A tryptophan in a loop near the N-terminus is the landmark of this site, with other aromatic side chains close by. It belongs to our target, a methyltransferase type 11 domain-containing protein from Thermococcaceae. All structures and binding outcomes here come from computation, not measurement.

Target sequence: MVFAMMEDKWNFDEWAQSYDEDVKQENWIHKDYKKVLKLVAEKAKGIVVDIGCGTGNILRVIKCEQYIGVEPSGEMRRVFKEKWGFEPVNGHFLDILLPAETADTVITTYAFHHVPDGEKENAIKEMLRVLKHDGKIVIGDVMFESEEEKRRIGEEDGIAGEIEDEYFATVEHLREICERLGLEFTFEQINRYVWIAEMKRTTR

Starting minibinder, 70 residues: MDIFDAFSRVFQALQKNLDGWSDDERIIAIDLLVELRKKDPEKAKEVAINAEKLRAAFEELRREHPELFQ

Predicted structure:
């Protein structure tokens, strides 16, 4: 069979054993990582633009007409190309480097917290620029209901230092942005830390 | 850069050939192809674009290593 015919070039049994024993280490930031990727991927359709795509883990679960990764890290783009045979665009949340109205769905997973709080509205505007008029944005990331809740969970769980080192969004802040921009939106909490936000333009 | 060159034609064919596969089966098959690509890119391409070979390779894996499938 195909894999058996490749055994002189590849140690299939060794890989299979390592794969079975490979338990992803989930720190608190990446809790339910695989589940969150799957849930975000299920909301995507058509031409998908993935902001902060890293090495392309979403490609394991995404089903789409076309996929365009966007990733500012040259090292991540190199690894992505080695894995998947094509390369992400060298862009980021504030300059995606794609034409307006390219995407049916814009997604981002575990990346939005890198955007400073004062730039989050501009990042959403840039995602909207790349989004087709009837498309949607899907964000899966660590978020907190409010700044008060962020502080409370940080103290309760002993992660206040890690929280202060990043720009984790609050649902309250993102709602205010969505209201200012006239967007329809939903927020779904997946676990203690991770939320999925959906945003789209209102119909006329 | 042409934005449509960012999505490999090989990967498009693979997505089509994985139609109807369960999510768990898809993940295992894709991970195998990613690893195979590191050692033999042309063989990985051949398997990815041929639905019969992809299914046959996957069923061989299931038979030889059932522990991966619970």
């Amino acid at each position: 069979m195909v894999f058996a015919m490749m055994e002189d070039k590849w140690n299939f049994d060794e890989w299979a054993q390592s794969y079975d024993e490979d338990v992803k280490q989930e720190n608190w930031i990446h809790k339910d990582y695989k589940k969150v990727l799957k849930l975000v991927a299920e909301k995507a359709k058509g031409i998908v633009v993935d902001i902060g795509c890293g090495t392309g883990n979403i490609l394991r679960v995404i089903k789409c007409e076309q996929y365009i990764g966007v990733e500012p890290s040259g090292e991540m783009r190199r690894v992505f190309k080695e894995k998947w045979g094509f390369e992400p665009v060298n862009g980021h949340f504030l300059d995606i480097l794609l034409p307006a109205e390219t995407a049916d769905t814009v997604i981002t997973t575990y990346a939005f917290h890198h955007v400073p709080d004062g730039e989050k509205e501009n990042a959403i505007k840039e995602m909207l620029r790349v989004l087709k008029h009837d498309g949607k944005i899907v964000i899966g990331d660590v978020m907190f209901e409010s700044e008060e809740e962020k502080r409370r969970i940080g103290e309760e769980d002993g992660i206040a230092g890690e929280i202060e080192d990043e720009y984790f969004a609050t649902v309250e802040h993102l709602r205010e942005i969505c209201e200012r921009l006239g967007l329809e939106f939903t927020f779904e909490q997946i676990n203690r830390y991770v939320w999925i936000a959906e945003m789209k333009r209102t119909t006329r | 850069m042409d934005i449509f060159d960012a999505f490999s034609r090989v990967f498009q064919a693979l997505q089509k050939n994985l139609d109807g596969w369960s999510d768990d089966e898809r993940i295992i098959a894709i991970d195998l192809l990613v690893e195979l690509r590191k050692k033999d890119p042309e063989k990985a391409k051949e398997v990815a674009i041929n639905a019969e070979k992809l299914r046959a390779a996957f069923e061989e894996l299931r038979r030889e290593h059932p522990e991966l499938f619970q």

That tryptophan is Trp10, and the binder lays helix 2 against it, while helices 1 and 4 meet other parts of the surface. Each candidate is made from the working design, the best so far, and compared with it.

## Candidate 1: L32I, A56L

Binder Leu32, on helix 2, sits among the target's Phe3, Trp10, Phe12 and Trp15; Ala56, on helix 4, has no steady contact. Predicted binding drops, and the starting design stays. The variant has no reliable pose. Perhaps a β-branched side chain fits the aromatic cluster poorly, though A56L could also contribute.

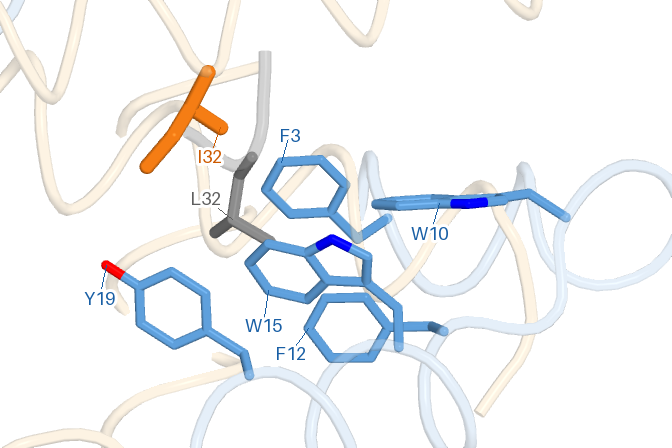
L32I overlaid on the earlier pose, with the old side chain gray, the new one orange, and target Phe3, Trp10, Phe12 and Trp15 blue. Each close-up shows one of several predicted models, with close polar atoms joined by dashes; only those that persist from model to model count as bonds in the text.

## Candidate 2: Q12T, R26E, I27T, L32F

On helix 1, Gln12 grazes target Glu65. On helix 2, Arg26 hydrogen-bonds to the target's Ile62 backbone, Ile27 rests on Arg60 and Val61, and Leu32 occupies the aromatic cluster. Modelled binding worsens. Without a dependable placement, I cannot apportion the blame.

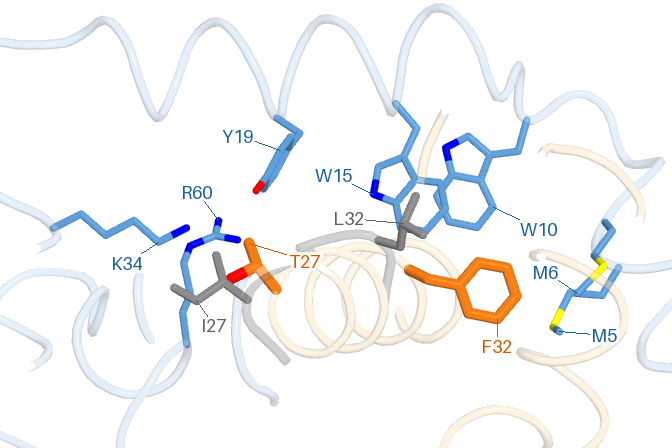
L32F and I27T with target Trp10, Trp15, Tyr19 and Arg60.

## Candidate 3: L36Y, K39M

Farther along helix 2, Leu36 touches target Met6 and Trp10, while Lys39 lies against Trp10 and hydrogen-bonds to the Lys9 backbone. This binder is a weaker predicted hit than the working design. Its pose is uncertain; tyrosine may crowd the site, and methionine lacks lysine's hydrogen-bonding amine.

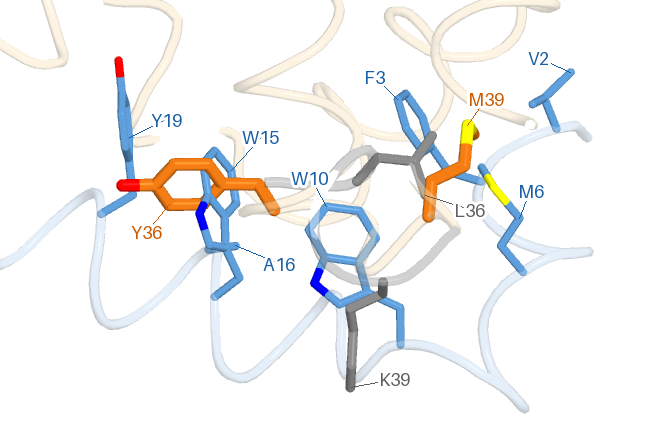
L36Y and K39M overlaid on the earlier pose, with target Met6, Trp10 and Trp15.

## Candidate 4: Q15F, V34M

Gln15, on helix 1, hydrogen-bonds to the target's Cys64 backbone; Val34, on helix 2, meets target Lys83 and Trp84. The variant is expected to bind on par with the working design, which stays. Phe15 lies against target Ile62 and Cys64, and Met34 keeps Trp84, so new packing may offset the lost hydrogen bond.

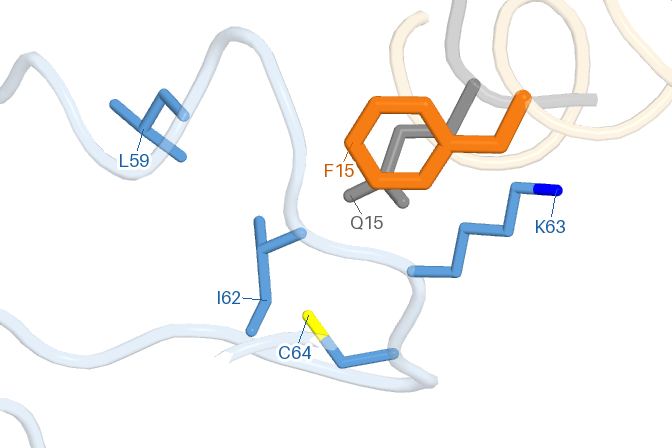
Q15F with target Leu59, Ile62, Lys63 and Cys64.

## Candidate 5: A6M, V47I

Ala6, on helix 1, has no steady partner, and Val47, on helix 3, brushes target Val2. Computed binding holds steady, and neither mutation is kept. Ile47 now rests on Val2 and Met6 skims target Phe86 and Glu87, contacts probably too peripheral to matter.

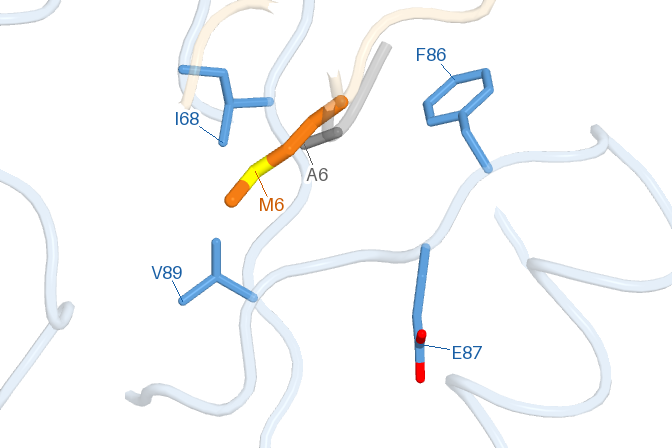
A6M with target Ile68, Phe86 and Glu87.

## Candidate 6: R26E, D31W, E35M, L68K

On helix 2, Arg26 bonds to the target's Ile62 backbone, Asp31 pairs with Arg60 and hydrogen-bonds to Tyr19, and Glu35 lies across Trp10 and Trp15. Leu68, in the binder's tail, touches target Ala16, Tyr19 and Asp20. Predicted binding worsens, and no clear pose emerges. Losing the Arg60 salt bridge is one plausible cause.

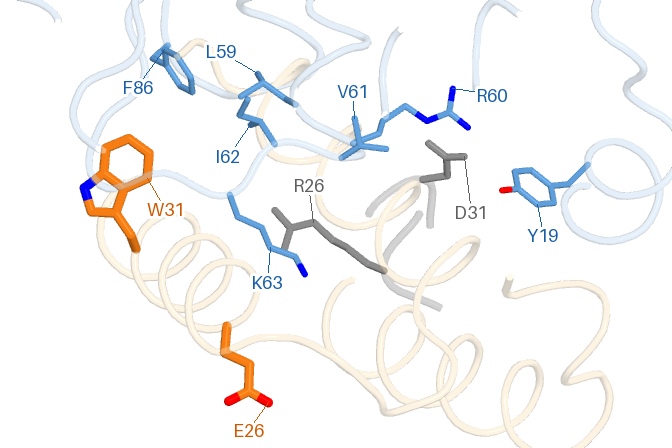
D31W and R26E overlaid on the earlier pose, with target Tyr19, Arg60, Ile62 and Lys63.

## Candidate 7: L32F, R37D, K53R, L61M

Leu32 sits in the aromatic cluster, and Arg37, also on helix 2, bonds to the target's Glu82 backbone. On helix 4, Lys53 grazes target Val2 and Leu61 contacts Phe12. The result is a weaker predicted hit, without a trustworthy pose. Every replacement of Leu32 has accompanied a decline, though never as a lone mutation.

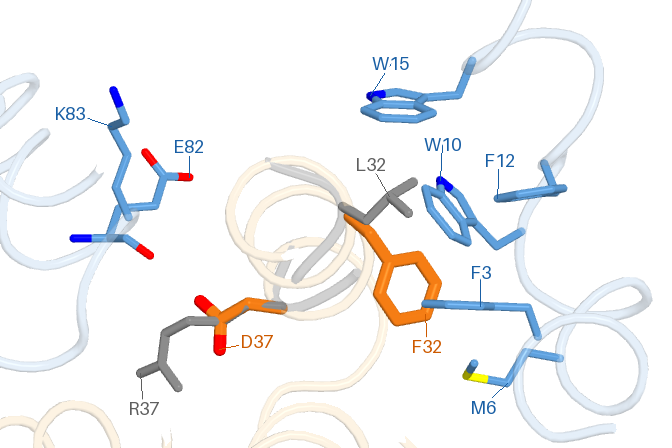
L32F and R37D overlaid on the earlier pose, with target Trp10, Phe12, Trp15 and Glu82.

## Candidate 8: F7G, S8A, H65R

On helix 1, Phe7 leans on target Phe86 and Ser8 has no steady contact. His65, in the tail, touches target Phe12 and Ala16 and hydrogen-bonds to Asp13. This variant is expected to bind far more strongly and becomes the working design.

Ala8 takes over the Phe86 contact, while binder Phe11 and Gln12 gain target Tyr67 and Gln66 respectively. Arg65 keeps Phe12, and helix 2 gives up some contacts with Tyr19 and Trp15. I suspect that removing the bulky ring lets helix 1 settle differently, but no mutation is isolated.

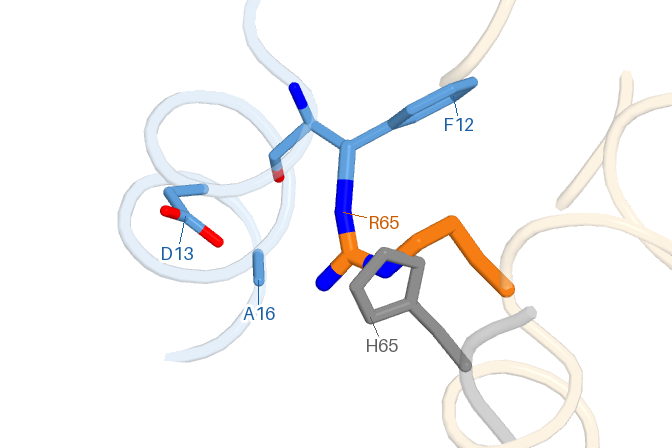
H65R with target Phe12, Asp13 and Ala16.

## Candidate 9: Q12A, I27E

Binder Gln12 now rests on target Gln66, and Ile27 on target Val61. Modelled binding rises, and both mutations carry forward. Glu27 retains Val61 and forms salt bridges with target Lys34 and Lys38, although binder Asp23 loses its own bridge to Lys38. Ala12 only skims the surface. Glutamate plausibly suits this spot because its methylenes pack while its carboxylate reaches the lysines.

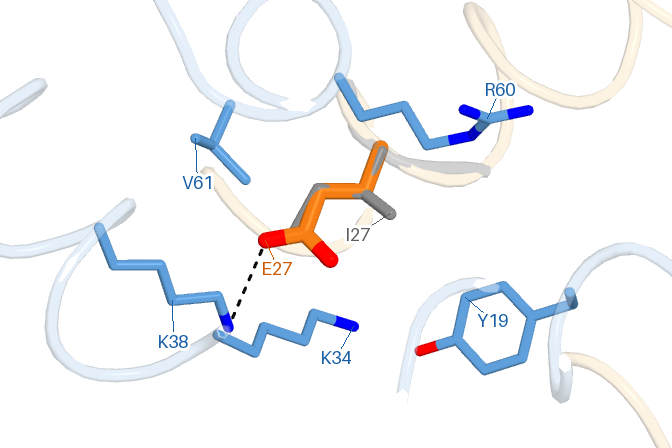
I27E with target Lys34, Lys38, Arg60 and Val61.

## Candidate 10: A12H, E46L, K53F

Ala12 lightly touches target Glu65 and Gln66; Glu46, on helix 3, and Lys53 have no steady partners. Predicted binding worsens sharply. His12 hydrogen-bonds to the target's Tyr67 backbone and Phe53 reaches Val2, but binder Phe11 trades Ile62 and Tyr67 for Trp84. The larger neighbour may be unseating Phe11.

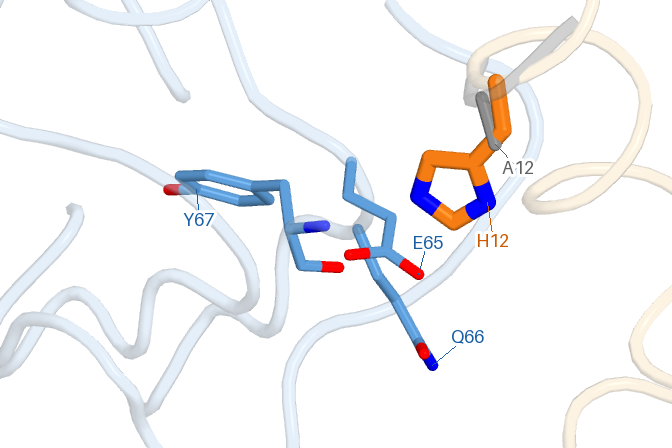
A12H with target Glu65, Gln66 and Tyr67.

## Candidate 11: R26W, K53W

Binder Arg26 lies against target Lys63 despite their like charges, and Lys53 remains free of the interface. This binder is a far weaker predicted hit. It cannot be placed with confidence, so crowding of the Lys63 loop by Trp26 is only a guess.

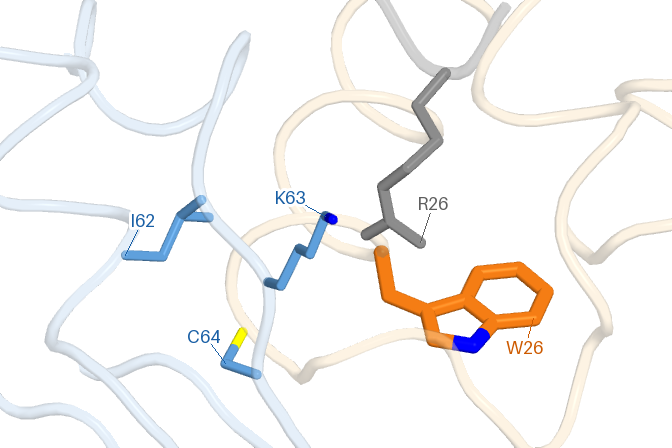
R26W overlaid on the earlier pose, with target Ile62, Lys63 and Cys64.

## Candidate 12: A12R, E46D, A56L

Of these binder residues, only Ala12 touches the target, brushing Glu65 and Gln66. The variant is expected to bind much more weakly. Arg12 packs against both, but binder Phe11 loses Tyr67, Gln15 its packing with Cys64, and Ile28 its contact with Trp15. Again, bulk at position 12 seems to disturb helix 1.

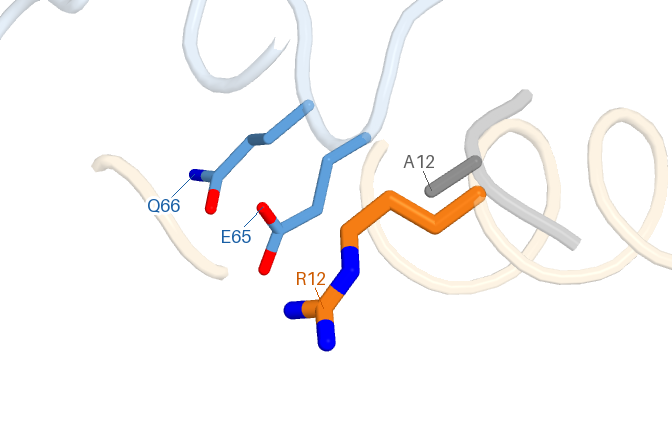
A12R with target Glu65 and Gln66.

## Candidate 13: A6E, Q15N, R26H, V34A

Binder Ala6 has no steady contact, Gln15 bonds to the target backbone at Ile62 and Cys64, Arg26 adjoins Lys63, and Val34 touches Trp84. Computed binding rises, making this the working design.

Asn15 preserves the backbone bonds, Ala34 keeps Trp84, and Glu6 stays off the interface. His26 bonds to the Ile62 backbone and, being mostly neutral, probably eases repulsion from Lys63. Binder Glu27 also gains target Arg60, and Arg37 gains Gly85 and the Lys81 backbone, so the credit may be shared.

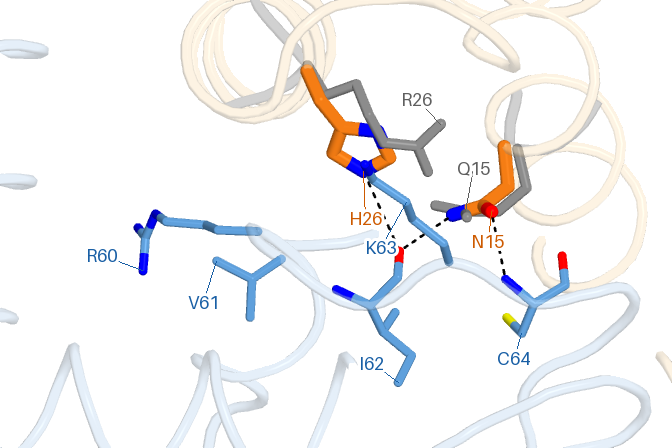
Q15N and R26H with target Ile62, Lys63 and Cys64.

## Candidate 14: N15D, E60D, R65I, L68M

Asn15 bonds to the target backbone at Ile62 and Cys64, as Glu60, on helix 4, does from Val2 to Ala4. In the tail, Arg65 pairs with target Asp13, and Leu68 covers Phe12 and Trp15. Predicted binding worsens greatly.

Asp15 turns to Lys63, Asp60 keeps only the Val2 hydrogen bond, Ile65 loses the salt bridge, and Met68 shifts to Trp15 and Ala16. Binder Phe11 also loses Ile62 and Tyr67. New salt bridges to Lys63 apparently cannot repay these losses.

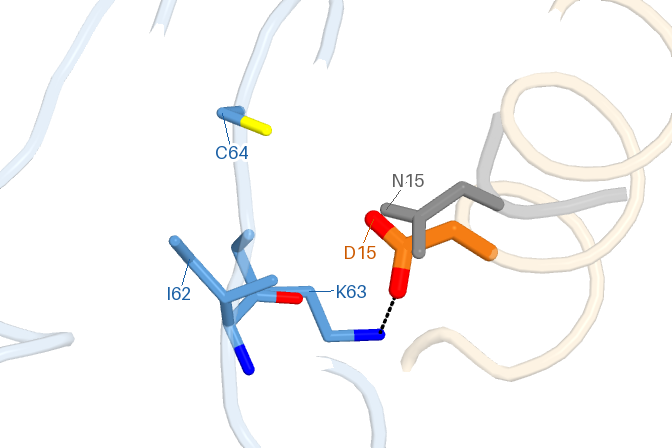
N15D with target Ile62, Lys63 and Cys64.

## Candidate 15: G7F, H26R, A34Q, R65K

Binder Gly7 skims target Gly85 and Phe86, His26 bonds to Ile62, Ala34 touches Trp84, and Arg65 engages Phe12 and Asp13. This is a much weaker predicted hit. Phe7 adds packing and Gln34 bonds to the target's Lys83 backbone, but Lys65 has no steady contact. Arg26 keeps the Ile62 bond while returning positive charge beside Lys63. That repulsion and the lost Arg65 contacts may outweigh the gains.

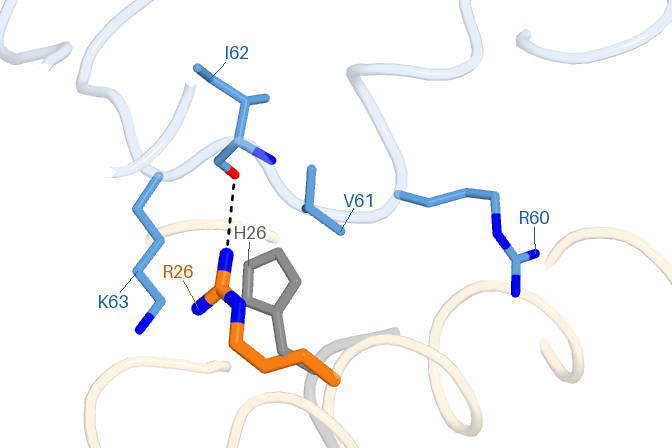
H26R with target Arg60, Ile62 and Lys63.

## Candidate 16: F4V, E60F

Phe4, in the binder's opening loop, rests on target Gln66 and Ile68. Glu60 lies against target Met1 and Phe3 and hydrogen-bonds to the nearby backbone. Binding is expected to be far weaker, so the working design stands. No convincing pose results; valine may be too short, and phenylalanine cannot accept hydrogen bonds as a carboxylate does.

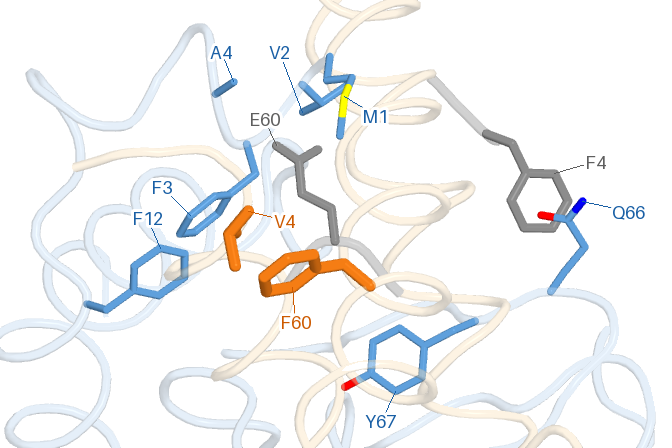
E60F and F4V overlaid on the earlier pose, with target Met1, Val2, Phe3 and Gln66.

## The resulting design

Candidate 13 is the best overall, with a confidently modelled interface and far better predicted binding than the start. It carries A6E, F7G, S8A, Q12A, Q15N, R26H, I27E, V34A and H65R.

Final sequence: MDIFDEGARVFAALNKNLDGWSDDEHEIAIDLLAELRKKDPEKAKEVAINAEKLRAAFEELRRERPELFQ

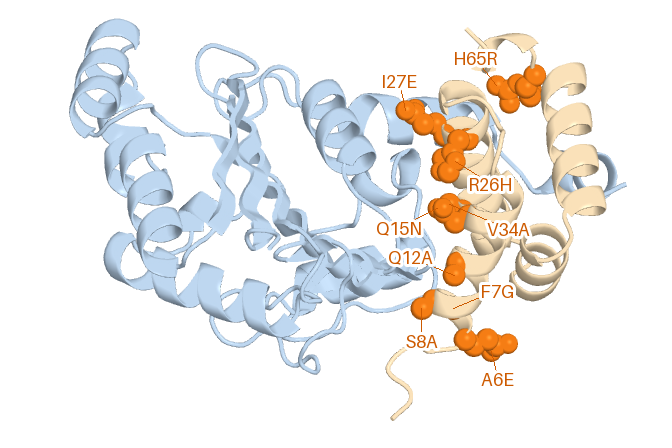
The final complex, with the target pale blue, the binder pale orange, and side chains that differ from the start as orange spheres.

## What the predictions favor

The mutations came in groups, so these preferences are inferences. Around helix 1, the predictions favor aromatic anchors with small neighbours: Phe4 on target Gln66 and Ile68, Phe11 among Leu59, Ile62, Tyr67 and Phe86, and glycine or alanine at 7, 8 and 12. The target backbone from Ile62 to Cys64 suits neutral hydrogen-bond donors, Asn15 and His26, although phenylalanine appears tolerated at 15.

On helix 2, they favor acids at 27 and 31 facing target Lys34 and Arg60, Ile30 and Ala34 against Trp84, and Arg37 bonding to the backbone from Lys81 to Lys83. Binder Leu32, Glu35 and Lys39 cover Trp10, and Leu36 meets Met6. Farther along, Glu60 has the reach for the target's N-terminal backbone, Leu61 and Leu68 cover Phe12 and Trp15, and Arg65 pairs with Asp13.

The predictions disfavor bulk at binder position 12, aspartate at 15, charge or tryptophan at 26, and the replacements tried for Leu32, Glu60 and Arg65. They also discourage gaining a local contact at the cost of Phe11's seat against target Tyr67.